Side-chain replacements in a minibinder against a bacterial metal-dependent hydrolase

Target, a bacterial metal-dependent hydrolase: MSRKTSFNKATALKENVGKWATRIGVHPNRVQIQRMTKKWASCSTGGRICFSTDLLKEDRAFQEVVIVHELLHLRVPNHGKLFKSMMNAYLPHWETAVNGRVTRMCGY

Starting binder: MSERERRLARVRELLEENAEVLYEILRHSGPSEGDSSFLRALARDLAKQIGPGEASEFSRAQNEIYAYLLRILRRVERRRQ

Predicted structure:
């Protein structure tokens, strides 16, 4: 993947994060994209959200699952019934969109 | 108390424990009819957890949860004014 194409994909991902943050009503302190091999994304206690550069290579539907999942953690810290129900309400087909890529998802 | 009644009570408790979180999300959400749509979708998903029951029982549970959600959110709003 060329450097120019990676820059465009990173910009598009950050724009999508902004749109979802507004819809959900949350305000991450900082959004970064960096190399990560263990997780698709992570969230610090200070509201910094990091997404893996590997996520840039994935389809839009999966990118949105990861985005919404991490943004919800700013308000709902565990993966209990409420978190799952909110995921279903925002993204009704998120389980299909994950399509087996769950091992690197943040989970409780 | 029946198992259905226990499950409904657990859903109500869950909503009470997270009333402030739910209010903050809805308060900061962008303007749209989506707020009502989101709350109905949330109530529908929570109603699935009460049990497979007949269609009328599912619809009743969904309506009860939705009504309960509105009461909680209105209560939180009043406390902050």
């Amino acid at each position: 993947m060329s450097r120019k194409t990676s820059f465009n994909k990173a910009t598009a991902l950050k724009e999508n994060v902004g749109k979802w943050a507004t819809r959900i009503g949350v305000h991450p302190n900082r959004v970064q994209i960096q190399r990560m091999t263990k997780k698709w994304a992570s969230c610090s206690t200070g509201g910094r959200i990091c997404f893996s550069t590997d996520l840039l290579k994935e389809d839009r539907a999966f990118q949105e699952v990861v985005i919404v999942h991490e943004l919800l953690h700013l308000r709902v810290p565990n993966h209990g019934k409420l978190f799952k129900s909110m995921m279903n309400a925002y993204l009704p087909h998120w389980e299909t969109a994950v399509n087996g890529r769950v091992t690197r998802m943040c989970g409780y | 108390m029946s198992e259905r009644e226990r499950r409904l009570a657990r859903v109500r408790e869950l909503l009470e424990e997270n009333a402030e979180v739910l209010y903050e999300i809805l308060r900061h959400s962008g303007p749209s009819e989506g707020d009502s749509s989101f709350l109905r979708a949330l109530a529908r998903d929570l109603a699935k957890q009460i049990g497979p029951g007949e269609a009328s029982e599912f619809s009743r549970a969904q309506n009860e949860i939705y009504a309960y959600l509105l009461r909680i959110l209105r209560r939180v709003e009043r406390r902050r004014q």

All structures and effects described here were computed, and none was measured by experiment.

Design 1. The starting binder served as the parent, the best design so far and the basis for comparison. Ala41Ser replaced a small side chain in its helix 2 that rested against the target's Ala89. The result was a far poorer predicted binder, and it could not be placed on the target with confidence. A hydroxyl group probably sat badly in a close, nonpolar contact between two methyl groups.

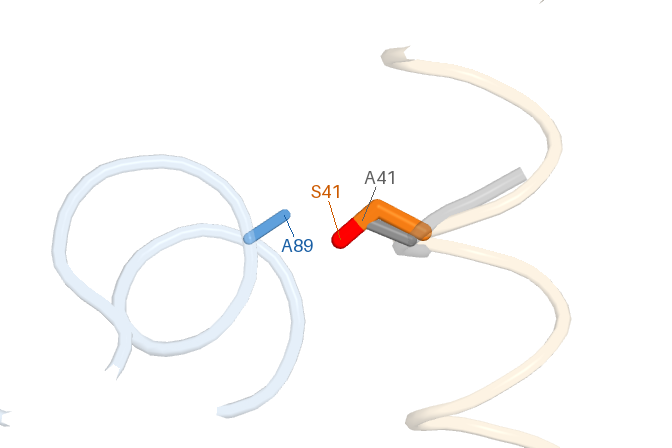
Ala41Ser near target Ala89, with the variant laid onto the parent's pose and the old side chain in gray, the new one in orange and the target in blue. Each close-up shows one of several predicted models, with close polar atoms joined by dashes; the text counts only contacts that most of the models share.

Design 2. Leu42Phe changed the next residue of helix 2, which lay against the target's Ser85 and Met86. This design was a poorer predicted binder than the parent. No reliable bound arrangement emerged, so its contacts could not be read. Phenylalanine is hydrophobic like leucine, but its rigid ring may have been too large for the space.

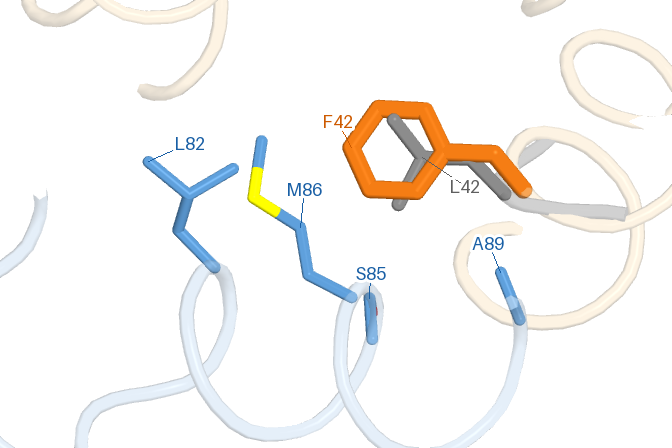
Leu42Phe with target Leu82, Ser85, Met86 and Ala89.

Design 3. Leu42Ile put an isomer in place of the same leucine, the one touching target Ser85 and Met86. It gave a poorer predicted binder. Ile42 made a backbone hydrogen bond with Ser85 but no longer packed against either residue, and the binder's Phe38 lost its contact with Met86. Since size was unchanged, shape seemed to matter: isoleucine branches closer to the backbone than leucine does.

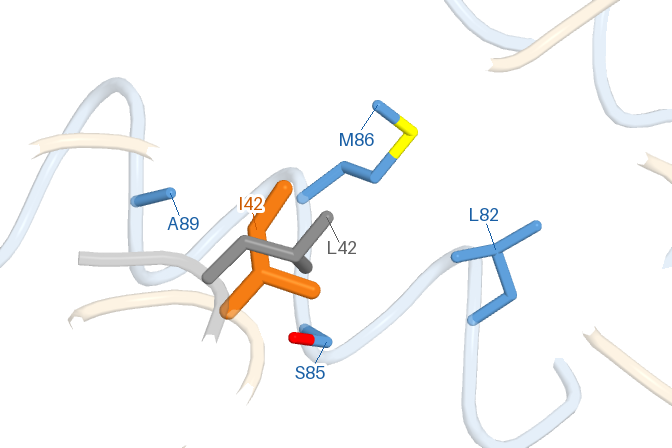
Leu42Ile with target Leu82, Ser85, Met86 and Ala89.

Design 4. Leu14Phe enlarged a residue in helix 1 that touched the target's Lys81 and Leu82. Predicted binding was about the same, and the parent was retained. Phe14 kept both partners, while a few contacts elsewhere were traded for others. This position apparently had room for a ring but gained nothing from it.

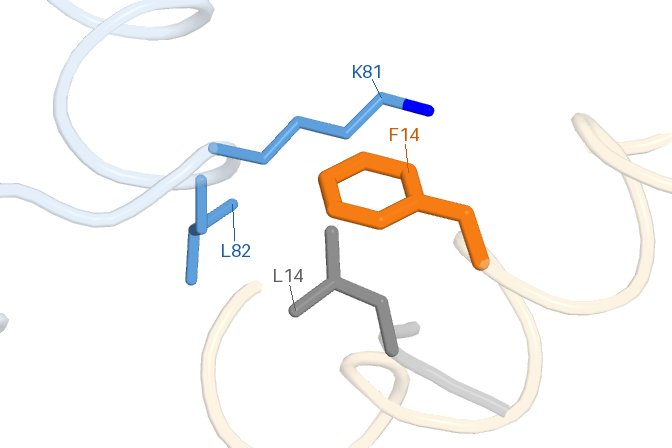
Leu14Phe with target Lys81 and Leu82.

Design 5. Ser29His altered the end of helix 1, where the serine formed a hydrogen bond to the backbone of target Arg23. The design was a better predicted binder and became the parent. His29 bonded instead to the target's Tyr90, and the binder's Leu22 came into contact with target Leu82. The longer histidine, whose ring can donate or accept a hydrogen bond, probably reached a partner that serine could not.

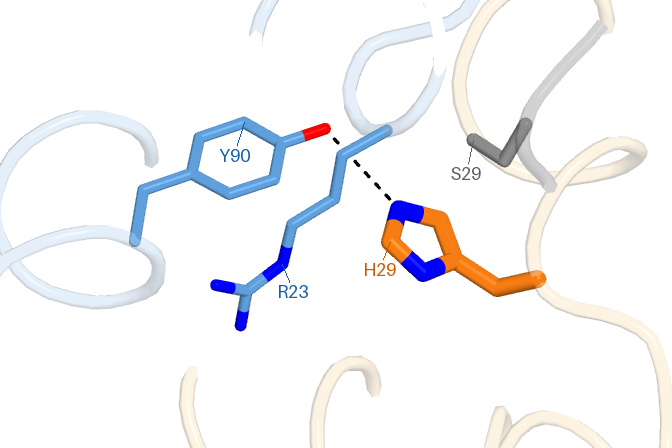
Ser29His with target Arg23 and Tyr90, the old binder laid onto the new pose.

Design 6. Asp45Tyr replaced a helix 2 residue that both touched and hydrogen-bonded to the target's Ser85 and Asn88. A poorer predicted binder resulted. Tyr45 lay across Ser85, Asn88 and Ala89, but both hydrogen bonds were gone. The wider contact apparently did not make up for losing a short carboxylate matched to two polar side chains.

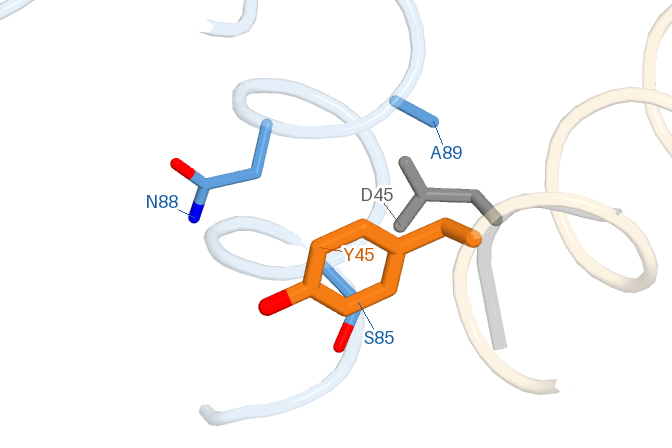
Asp45Tyr with target Ser85, Asn88 and Ala89, the old binder laid onto the new pose.

Design 7. Leu42Lys introduced a positive charge where leucine met target Ser85 and Met86. This made a far poorer predicted binder, with no trustworthy placement on the target. Burying a charge beside methionine is costly, and the nearby target Lys81 and Lys84 may have added repulsion.

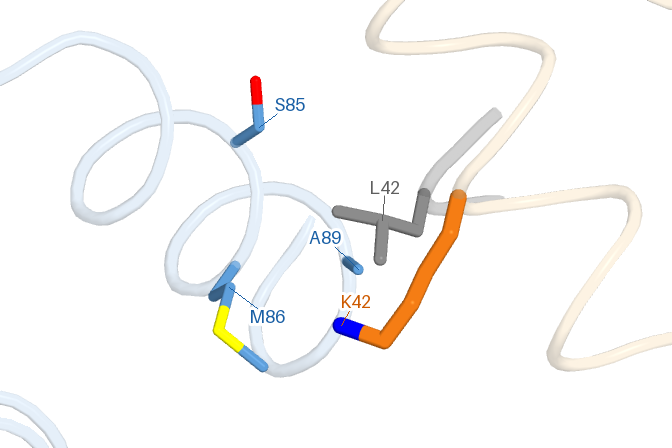
Leu42Lys with target Ser85, Met86 and Ala89, the variant laid onto the parent's pose.

Design 8. Gln49Asp changed a helix 2 residue that leaned on the target's Lys81 and hydrogen-bonded to its Ser85. The replacement yielded a better predicted binder, which was carried forward with His29 as the new parent. Asp49 gave up the bond to Ser85, stayed against Lys81 and formed a salt bridge with it. Pairing opposite charges was likely worth more here than the neutral hydrogen bond.

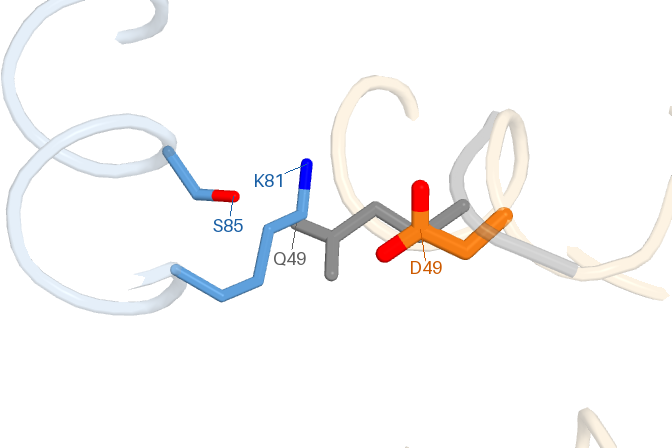
Gln49Asp with target Lys81 and Ser85.

Design 9. Val21Ile added one carbon to a helix 1 side chain that touched target Arg75. As a predicted binder, the design was on a par with the parent, which stayed in place. Ile21 touched the same arginine and found no new partner, so the extra carbon seemed to add little.

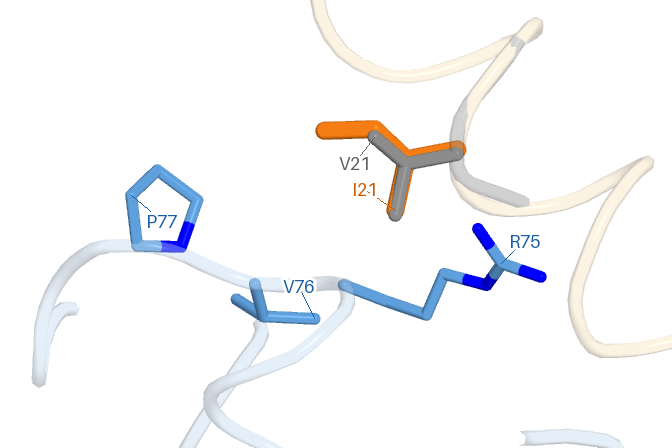
Val21Ile with target Arg75, Val76 and Pro77.

Design 10. Leu46Phe placed a ring in helix 2 where leucine contacted the target's Lys81 and Ser85. Predicted binding was essentially unchanged, and the replacement was not kept. Phe46 reached target Leu82 as well, and the binder's Leu42 picked up Ala89, but its Leu14 lost Leu82. The gains and the loss may simply have offset each other.

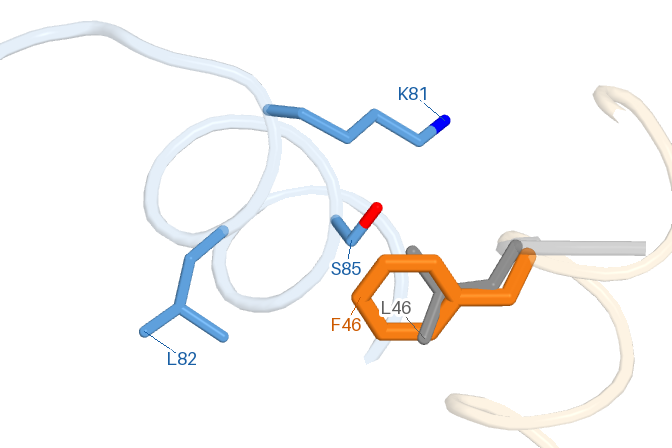
Leu46Phe with target Lys81, Leu82 and Ser85.

Design 11. Leu42Asn exchanged the leucine facing target Ser85 and Met86 for a neutral, polar residue of similar size. The outcome was a far poorer predicted binder whose position on the target was uncertain. Charge was therefore not needed to upset this site. Both polar replacements had fared worse than both hydrophobic ones, suggesting that the position required a nonpolar side chain first and the shape of leucine second.

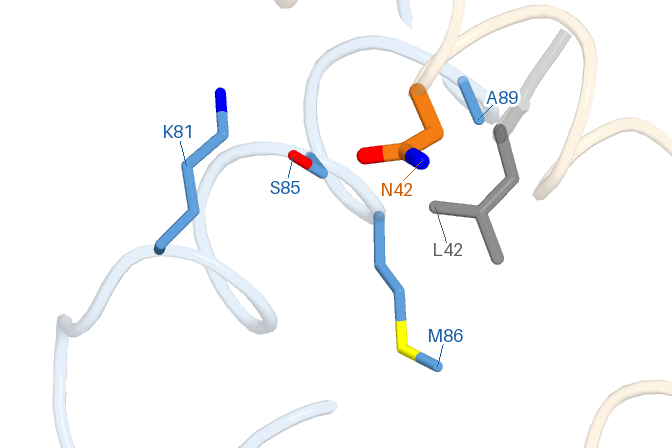
Leu42Asn with target Lys81, Ser85, Met86 and Ala89, the variant laid onto the parent's pose.

Design 12. Phe38Ala removed a helix 2 ring that lay on the target's Ala89 and Tyr90. Compared with the parent, this was a poorer predicted binder. Ala38 touched only Tyr90, and the binder's Leu14 and Asp49 each lost a packing contact. A new salt bridge from binder Glu24 to target Arg75 did not compensate. The ring was probably needed to cover this hydrophobic patch.

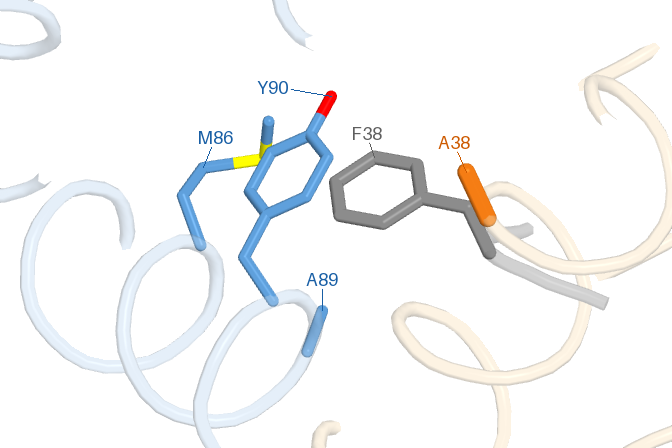
Phe38Ala with target Met86, Ala89 and Tyr90.

Design 13. Asp49Leu substituted a hydrophobic residue for the aspartate that touched target Lys81 and formed a salt bridge with it. The design proved a far poorer predicted binder. Leu49 still lay against the lysine, but the salt bridge was lost, as was the contact between the binder's Leu14 and Lys81. Nonpolar contact with this lysine seemed a weak substitute for pairing with its charge.

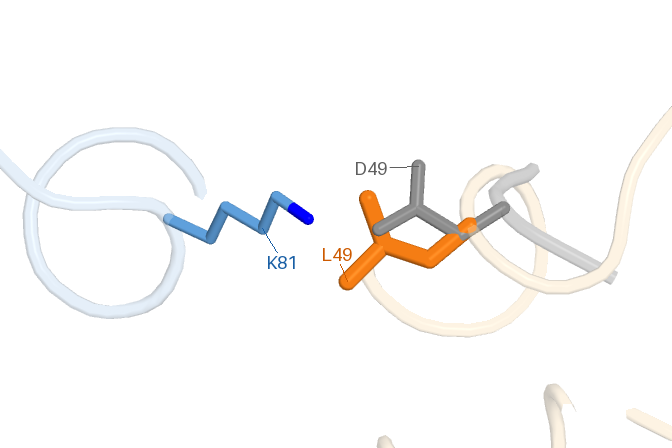
Asp49Leu with target Lys81.

Design 14. His28Tyr changed a helix 1 residue that only grazed the target's Ile24 and Gly25. It produced a poorer predicted binder. Tyr28 held no consistent contact with the target. So little contact was lost that it hardly explained the result, although the larger ring may have fitted less well beside the target backbone.

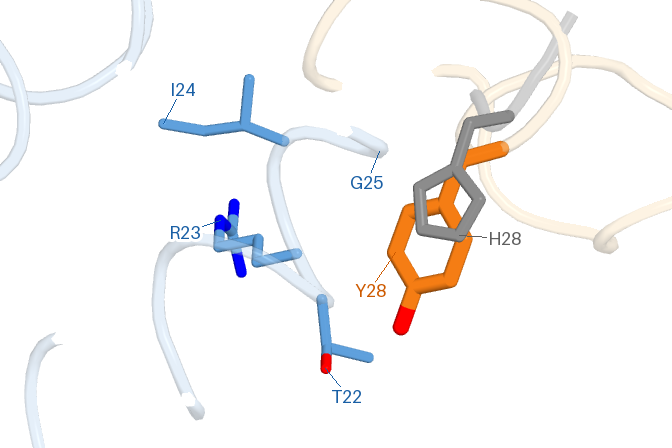
His28Tyr with target Thr22, Arg23, Ile24 and Gly25.

Design 15. Ala41Gly stripped away the binder methyl group that rested on target Ala89. This too was a poorer predicted binder. Gly41 scarcely reached Ala89, and the binder's Asp49 stopped packing against Lys81. Glycine also tends to destabilize helices. Taken with the serine in design 1, this suggested that the site called for a small, nonpolar side chain.

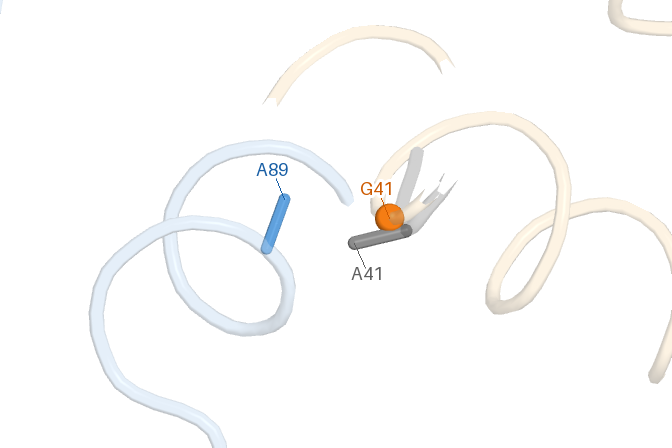
Ala41Gly with target Ala89.

Design 16. Ile25Val shortened a helix 1 residue that contacted the target's Arg75 and Met86. The design was neither a better nor a poorer predicted binder, and the parent remained. Val25 preserved both contacts, so the extra carbon of isoleucine appeared dispensable.

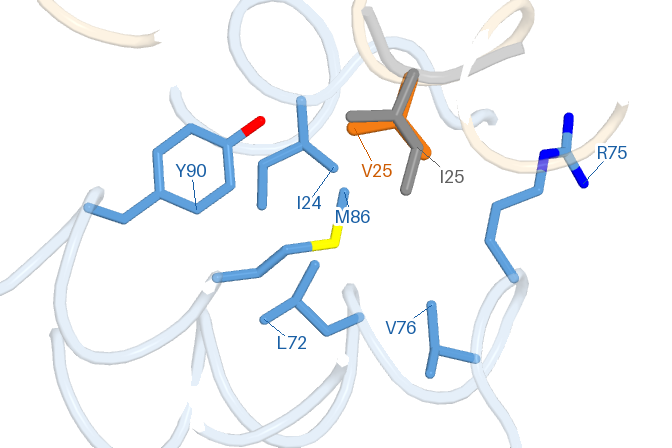
Ile25Val with target Ile24, Leu72, Arg75, Val76, Met86 and Tyr90.

Design 17. Asp49Tyr put an aromatic residue in place of the aspartate paired with target Lys81. What emerged was a far poorer predicted binder. Tyr49 packed against the lysine without a salt bridge. Glutamine, leucine and tyrosine had all touched Lys81 and all fallen short of aspartate, which pointed to the negative charge as the useful feature.

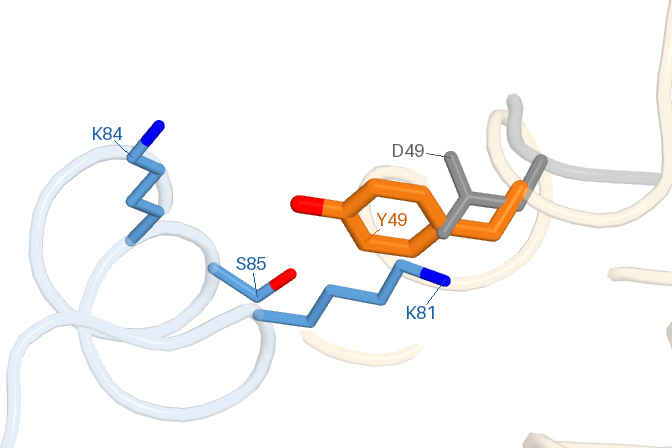
Asp49Tyr with target Lys81, Lys84 and Ser85.

Design 18. Ile25Thr brought a hydroxyl group to the position where isoleucine touched target Arg75 and Met86. This was a better predicted binder, and it became the parent. Thr25 kept only Met86, but its neighbors shifted. The binder's His28 packed against target Ile24 and hydrogen-bonded to the backbone of Gly25, and its Val21 moved from Arg75 to Val76, while Leu14 and Asp49 each lost a packing contact. Valine is about the same size and had made no difference, so the hydroxyl may have helped helix 1 settle differently, although it showed no hydrogen bond of its own to the target.

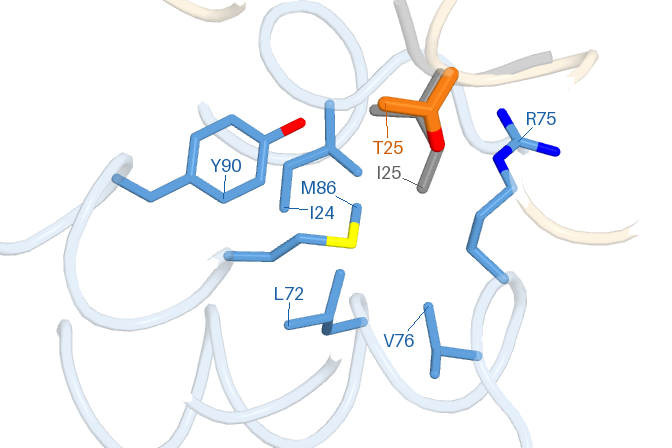
Ile25Thr with target Ile24, Leu72, Arg75, Val76, Met86 and Tyr90.

Design 19. Ile72Val trimmed a residue in the binder's helix 3 that had no lasting contact with the target. The change gave a poorer predicted binder. Val72 also stayed clear of the target, yet the binder's His28 lost hydrogen bonds to the backbone of target Thr22 and Arg23, and its Val21 returned from Val76 to Arg75. Binder Leu14 and Leu46 each regained a contact. The effect was presumably indirect, perhaps through the packing of the binder's own helices.

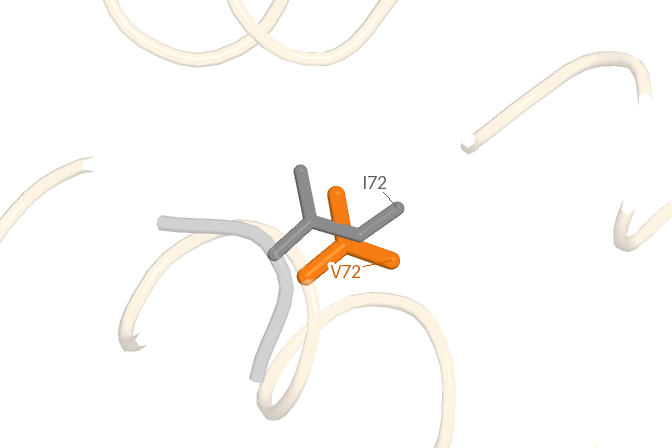
Ile72Val, with no target residue close enough to be drawn.

The best design overall was design 18, which carried Ile25Thr/Ser29His/Gln49Asp. It was a far better predicted binder than the starting sequence, and its interface was modelled with confidence.

Final binder: MSERERRLARVRELLEENAEVLYETLRHHGPSEGDSSFLRALARDLAKDIGPGEASEFSRAQNEIYAYLLRILRRVERRRQ

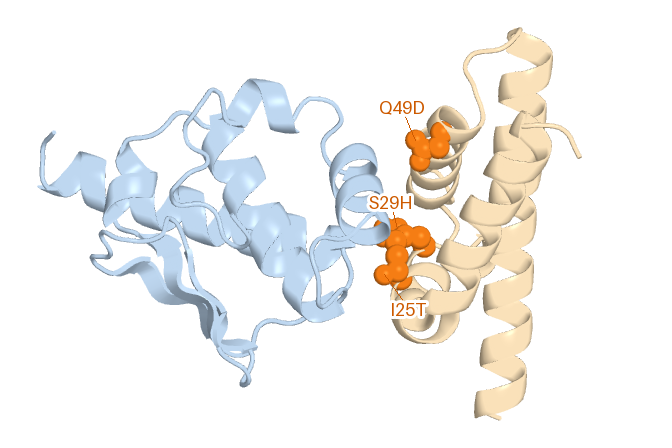
The whole final complex, with the target in pale blue, the binder in pale orange and the side chains that differ from the start as orange spheres.

The predictions favored a closely fitted nonpolar center on binder helix 2: the ring of Phe38 over target Met86, Ala89 and Tyr90, the methyl of Ala41 against Ala89, and Leu42 against Ser85 and Met86. Further along that helix they favored two short acidic residues, Asp45 for hydrogen bonds to target Ser85 and Asn88, and Asp49 for a salt bridge to Lys81. On helix 1 they favored a small, polar Thr25 beside target Met86, His28 against the backbone of target Thr22, Arg23 and Gly25, and His29 bonded to Tyr90.

Larger hydrophobic residues at binder positions 14, 21 and 46 were tolerated without predicted benefit. The changes to avoid, by these predictions, were polar residues at 41 or 42, a different hydrophobic shape at 42, smaller side chains at 38 or 41, tyrosine at 28 or 45, and loss of the charge at 49. Even Ile72, away from the interface, was better left at full size.